The site on this target, the head decoration protein of Cereibacter sphaeroides, poses a mixed chemical problem. Its strands and loops offer backbone groups that need hydrogen-bond partners, nonpolar side chains that need cover, and charges of both signs close together. The binder is a 90-residue minibinder rich in acidic residues. All structures and binding effects described here are computed, not measured.

Target sequence: MTVFTQGKRACEGLMSEAPGQRSREGIVISAGAGIIAPMTVLGKKLHSSLAATASASPAGKGTLTLAAPPVGPGAKAGVYKVVIVEPATNAGAFVVEDPSGVIVGNGTVGVAFTGEIKFTLADGATDWAAGDFVTVTVPAGSGEYIPSDVTATDGSQIAAAVNLYGCDATSAAQAVSAIVRDAEVNGNFLTYHASRDQASEKAAAVADLAAAGIIVR

Starting binder sequence: MKLKLVPEDEMFNLQLLQSVTLEEFIEIMDEAGLDYDFEFEDDDFDFDIDDEEYDVTDIDFLKDNKGNEYLDIFYYYDGNLRHFVFEIIQ

The predicted pose of the binder on its target:
């Protein structure tokens, strides 16, 4: 019997995984991502980074003006709620609730708010009352994957997957097999986006993967 | 079924169709009336998913952009997870 030895393979960094469909999924890598090596650290496009919309203010109240760009680190797709909690003449304090209802910040009418969403809530002819609110909608992202660039703002800066096979996504999106949960990988086989050229940036990606259930060893 | 071992540089643009356990794979082959004693394009290549030397865990059915079909067979050897990719060439 010939003992077969195959050189390093596309999945060679994969050390263990949950059996049967639990760790692997078909994913789509975005057009324009270029040539992707096997075992590349990928992030998912979770939300828009360039577009958001505000609801109309109640009659007589000031306008919520979104910044450009309207999102910051930690943004989520969905509906944020900017709620007045302490009214004041020509002013007021508000809280910002994320799409799950979690308070993610507080601010003051007339003062720029910088957080997961970025805006200024103006005073109007009618003062804001407690419980008044404006919503800000952040559109969902494509759900496609790209090499996880630490500078991205659409959610793909968070490492979330590792592709098993290489692909050429230069001109077209490519469907590929990837590890998305419940696996162990050998860190020596991982390829990182060029933005992650320092140990701290790679360690951050490793922590992100661990949060997804992908343990780098 | 006849299999051709895929070299590293040909493992490209492979889309996952289905991932199954070894037990599920055997059931699929039995229901289709197919033999899982594979024939290999390389006469010297010998691999049997029932062989006690290999602890086969999962088998992926894959396709490429041209519609060619593949098996990616995962197994433990000396405590290490390894795999072979084969093109199904009939």

In the starting model, binder residues F12 to L16 run along target residues Y165 to D168 and Q174 to S177, with N13 and L14 pairing backbone to backbone with the target. The binder's fourth to sixth strands face the target's C11, L14, M15, E17, R24 and Y165. Mutations always refer to the binder, and each mutant is made from the running best, initially this starting design.

L81F on the binder leaves predicted binding flat against the running best. In the sixth strand, leucine rests on the target's L14 and M15, whereas phenylalanine keeps only L14. Elsewhere, binder E24 and D58 gain salt bridges to target R22 and R24, while contacts with target G20 and Q21 lapse. Gains and losses may cancel, and the mutation is not kept.

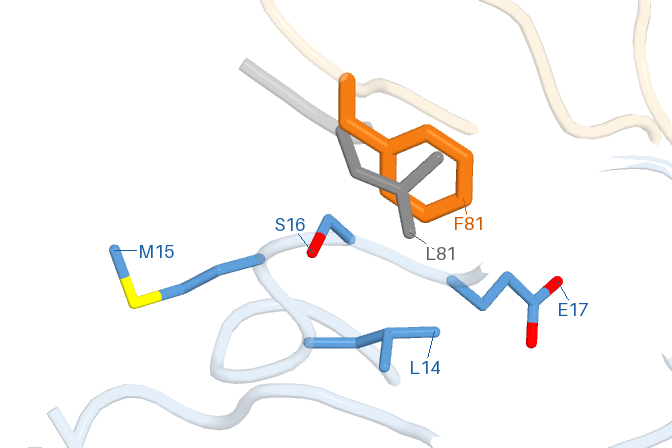
L81F near target L14, M15, S16 and E17, with the old side chain gray, the new one orange and target residues blue. The close-ups each come from a single predicted structure, whose polar contacts are dashed; the description keeps to bonds found in a majority of the models.

The bottom line on F84D is that predicted binding is essentially unaffected. This sixth-strand position trades nonpolar contact with target F4 for a salt bridge with target R9, while binder L14 loses its backbone pairing with target S177. The new charge finds a partner but brings no net benefit, so F84 stays.

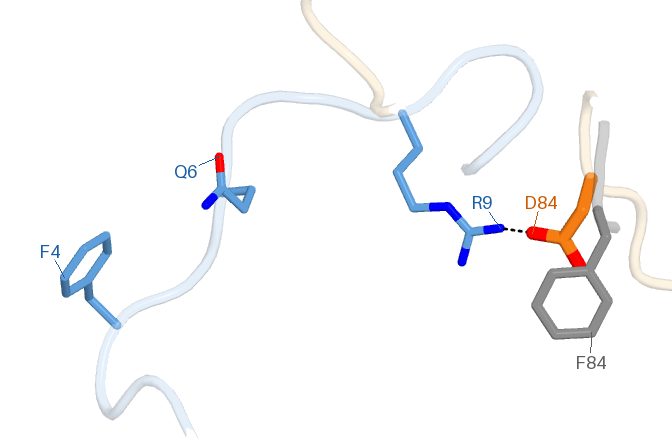
F84D with target F4, Q6 and R9.

D72N seems to hurt binding in the prediction. The aspartate, in the fifth strand, hydrogen-bonds to target Y165, and with asparagine the binder cannot be placed reliably. Since the two side chains are nearly the same size, the likely cause is loss of the carboxylate, a stronger hydrogen-bond acceptor than an amide. D72 is retained.

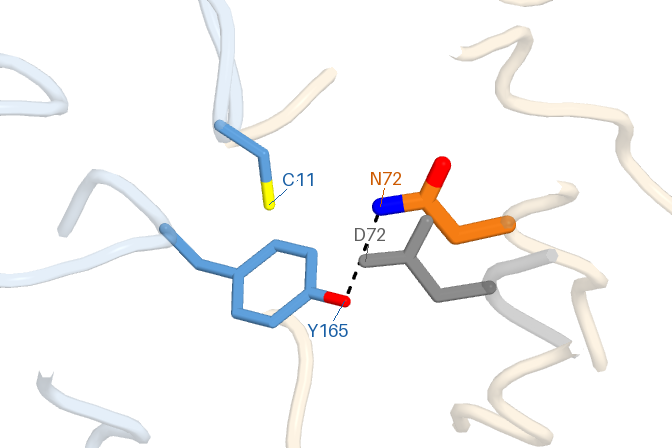
D72N with target C11 and Y165.

With L5D, modelled binding is level with the running best. The first-strand leucine lies against target Q6, while aspartate finds no lasting partner, and binder F74 also slips off target C11. The leucine's contact appears dispensable, though removing it earns nothing and the mutation is dropped.

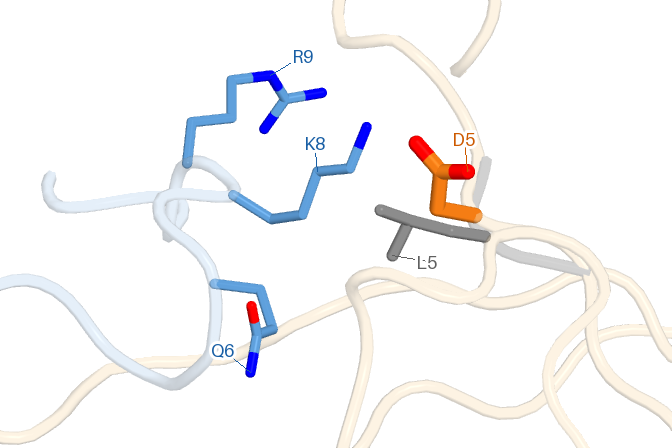
L5D with target Q6, K8 and R9.

The verdict on N13Q, S19N and D72W together is far poorer predicted binding, with no dependable pose. Binder N13 normally fits against target C167 and Q174 and hydrogen-bonds to the backbones of G166 and D168, and second-strand S19 touches target Q21. A longer amide could overshoot its partner, and tryptophan removes the carboxylate at 72, but the blame cannot be divided. All are discarded.

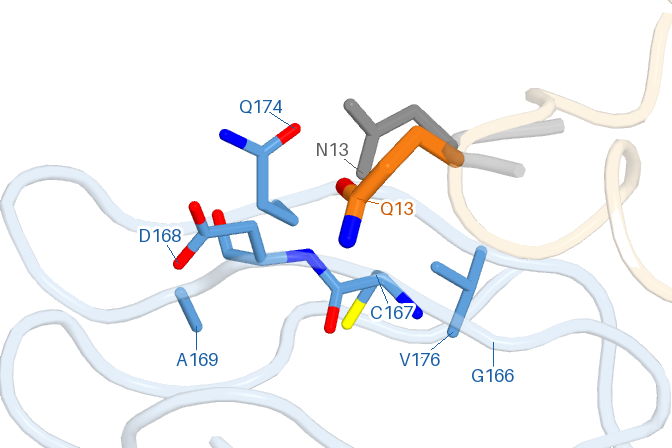
N13Q, laid onto the earlier design's pose, with target G166, C167, D168 and Q174.

The combination of M11W, L14I and L81M appears to weaken modelled binding and is set aside. Binder loop residues M11 and L14 originally cover target A10 and Y165, respectively, and L81 meets target L14 and M15. The mutant's placement is uncertain. Keeping these positions nonpolar is not enough here, perhaps because a bulky indole or a branch next to the backbone distorts the loop.

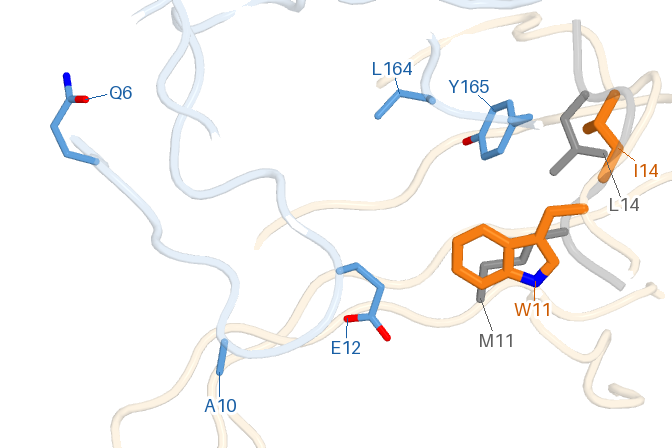
M11W and L14I with target A10, L164 and Y165.

E8Y, T21Y and F84E on the binder give no predicted gain or loss, although the pose shifts. Loop position 8 leaves target R9 and A10 for P38 and F189, plausible partners for an aromatic ring. Y21, in a loop where threonine only grazed target G20, leans on target Q21, and E84 gives up target F4 to brush R9 and A10. Binder M11 gains a backbone bond to target G166 as binder L14 loses its own to S177. This looks like an even exchange, and it is not adopted.

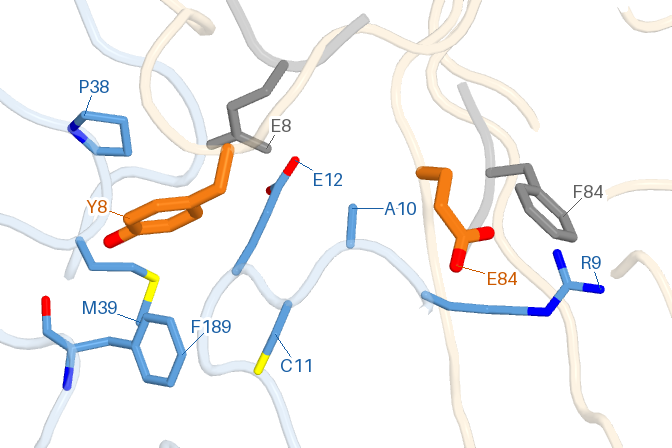
E8Y and F84E with target R9, A10, P38 and F189.

For V6A, Y54F and L81R, the bottom line is poorer computed binding and no trustworthy placement. Of the binder's two loop residues, V6 meets target Q6 through a backbone hydrogen bond that alanine could also make, and Y54 has no regular partner. Arginine puts a charge where leucine touched target L14 and M15, making it a reasonable but unproven suspect. None is kept.

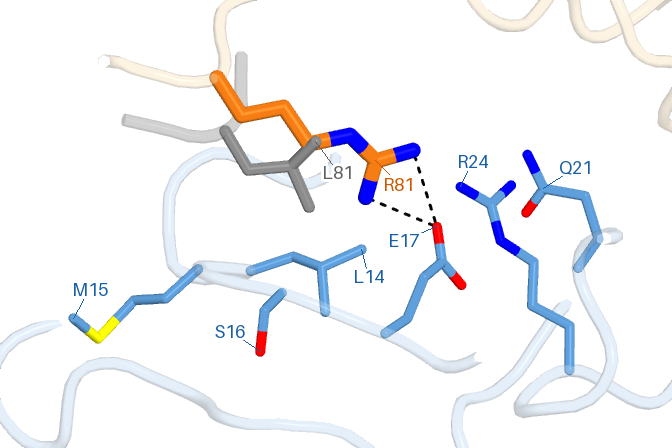
L81R with target L14, M15, E17 and R24.

D58L seems not to matter for predicted binding. The fourth-strand aspartate touches target P19 and hydrogen-bonds to the backbone of G20, but sits near the like charge of target E17. Leucine gives up both the repulsion and those contacts, settling against target R24 as binder L16 loses touch with it. Removing the charge in this way is evidently insufficient, and the running best stands.

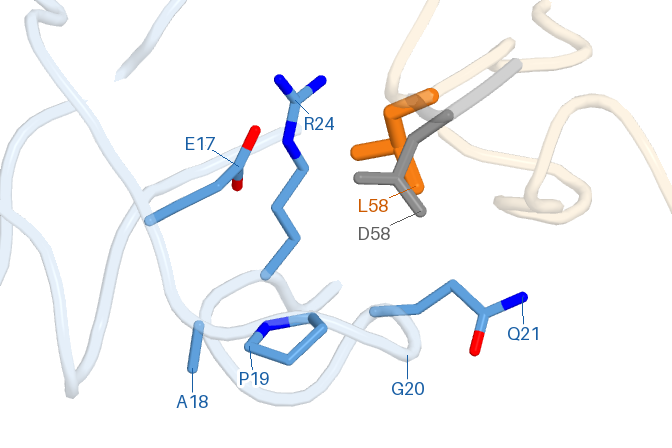
D58L with target E17, P19, G20 and R24.

With F12Y, L14M and L16N, predicted binding is down against the running best and the pose is unresolved. Binder F12 had covered target G166 to D168, binder L14 had rested on Y165, and second-strand L16 had lain across target R24, E25 and S177. Added polarity or a more flexible side chain could loosen this segment, though no single mutation is isolated. The set is rejected.

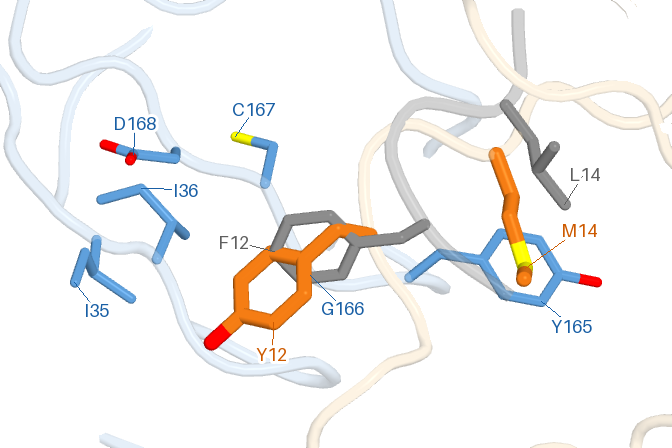
F12Y and L14M with target Y165, G166, C167 and D168.

The result for E8Q is unchanged modelled binding. Glutamine lies against target R9 and hydrogen-bonds to the backbone of A10 just as glutamate does, with only binder S19's contact to target Q21 lost. The negative charge therefore seems to add little despite the neighbouring arginine. E8 remains.

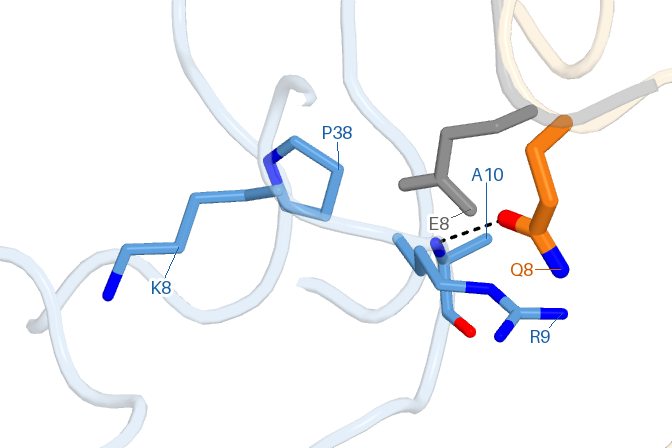
E8Q with target K8, R9 and A10.

E52D appears immaterial to computed binding and is not taken up. Neither acid makes a persistent target contact from this loop, so shortening the side chain while keeping its charge alters little.

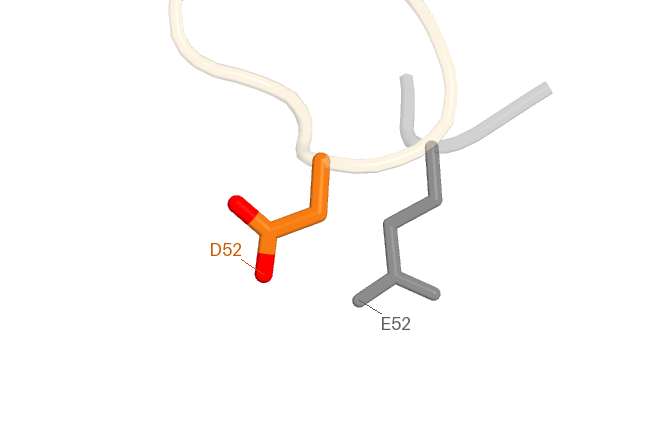
E52D, with no target residue close enough to be drawn.

L14R, F74A and Y76F on the binder send predicted binding far below the running best, leaving no credible pose. Arginine replaces the leucine on target Y165. In the fifth strand, alanine removes a ring that covered target C11 and R24, while Y76 had only skimmed target M15 and S16. Lost nonpolar packing is a plausible explanation, but the individual costs are unknown. The mutant is abandoned.

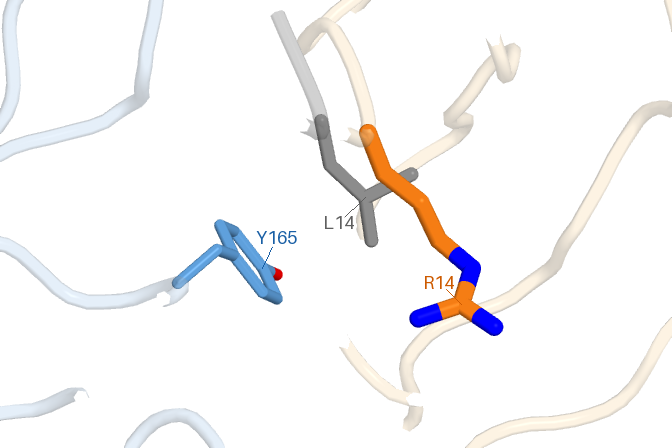
L14R with target Y165.

The bottom line on L81A, H83N and F84Y is no real change in predicted binding. Along the sixth strand, alanine only just reaches target L14 and M15, asparagine preserves histidine's contact with target C11, and tyrosine lets go of target F4. The original packing at 81 and 84 thus seems nonessential, but the mutations are not carried forward.

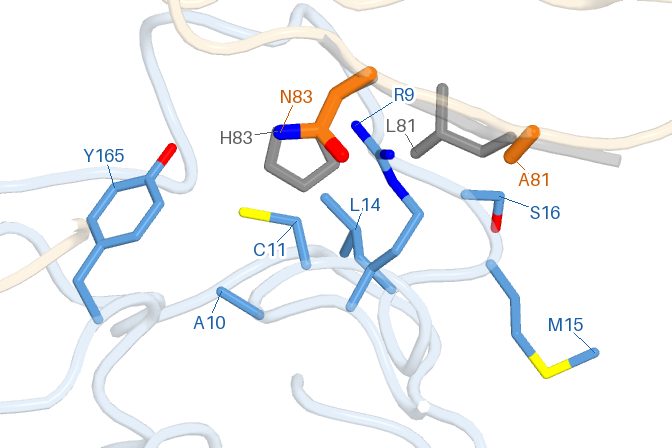
H83N and L81A with target C11, L14 and M15.

L5Y, H83R and F84M together seem to harm modelled binding, and the binder's position becomes doubtful. The original residues touch target Q6, C11 and F4, respectively. Positions 5 and 84 have tolerated other changes, which casts some suspicion on a long, positive arginine beside target C11, without establishing it as the cause. The running best is unchanged.

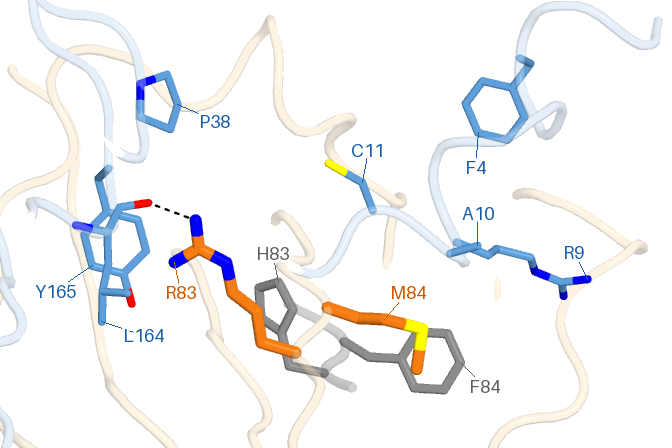
H83R and F84M with target F4, R9 and C11.

D60T on the binder puts predicted binding far above the running best. The fourth-strand aspartate forms a salt bridge with target R24, whereas threonine hydrogen-bonds to target Q21. Binder S19 also gains a hydrogen bond to Q21, and binder D58 now rests against it, no longer close to target E17. A small neutral side chain may let this acidic face settle more comfortably, outweighing the lost salt bridge. Relief of the E17 repulsion is unlikely to be the whole story, given D58L. This mutant becomes the running best.

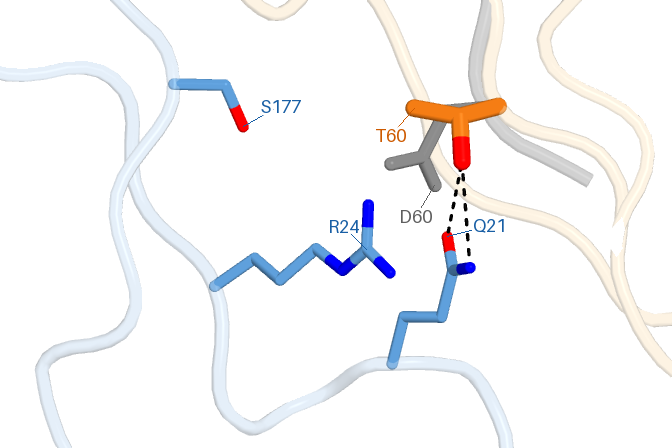
D60T with target Q21, R24 and S177.

The verdict on T57N, D58T and L81F, added to D60T, is improved predicted binding, with a shift in pose. In the fourth strand, N57 lightly touches target E17 to G20, where threonine had no steady contact. T58 moves from target Q21 to lie against E17 and G20, hydrogen-bonding to the G20 backbone. F81 leaves target L14 and merely grazes M15.

Elsewhere, binder S19 pairs backbone to backbone with target Q21, binder T21 meets target P19, and binder D72 gains a salt bridge to target R24. The earlier hydrogen bonds from binder S19 and T60 to Q21, and from E8 to target A10, are lost. A neutral hydroxyl plausibly suits the neighbourhood of target E17, and L81F alone was neutral earlier, but no one mutation can claim this gain. All three are kept.

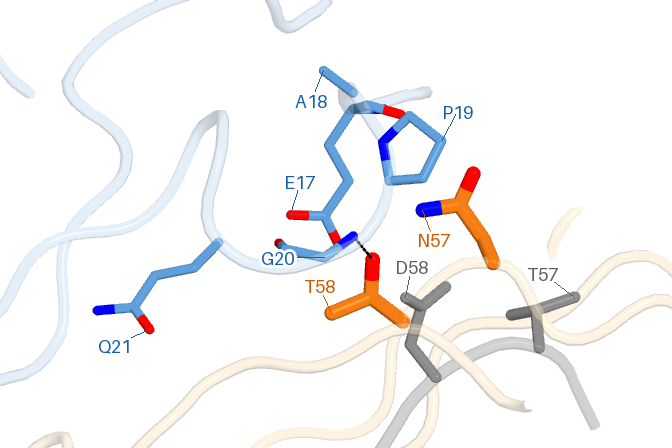
D58T and T57N with target E17, P19, G20 and Q21.

The best design overall carries T57N, D58T, D60T and L81F. Its predicted binding is far better than that of the start, and its modelled interface is confident.

Final binder sequence: MKLKLVPEDEMFNLQLLQSVTLEEFIEIMDEAGLDYDFEFEDDDFDFDIDDEEYDVNTITFLKDNKGNEYLDIFYYYDGNFRHFVFEIIQ

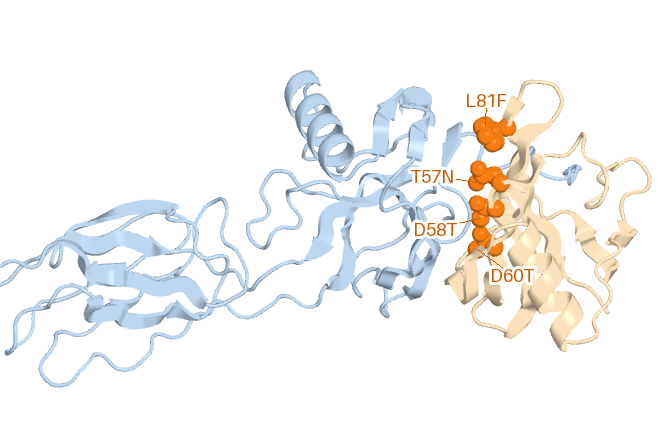
The whole final complex, with the target pale blue, the binder pale orange and side chains that differ from the start shown as orange spheres.

For this target, the predictions favor preserving the binder segment from 11 to 16: nonpolar M11, F12, L14 and L16 for packing, with N13 and L14 hydrogen-bonding to the target backbone at G166, D168 and S177. Every mutant altering that segment fares worse, although each carries several mutations. They also favor aspartate at binder 72, which engages target Y165 and R24 in the final model, flanked by aromatic F74 and a modestly sized polar residue at 83.

The clearest predicted gain comes from small, neutral hydroxyl side chains on the fourth strand. Binder T60, which ends up hydrogen-bonded to target R24, has direct support, while T58 beside target E17 and G20 is supported only in combination. Binder positions 5, 8, 52, 81 and 84 tolerate some substitutions without clear reward. The predictions argue against losing the carboxylate at 72, restoring one at 60, or assuming that a salt bridge must help, and more tentatively against arginine at 14, 81 or 83.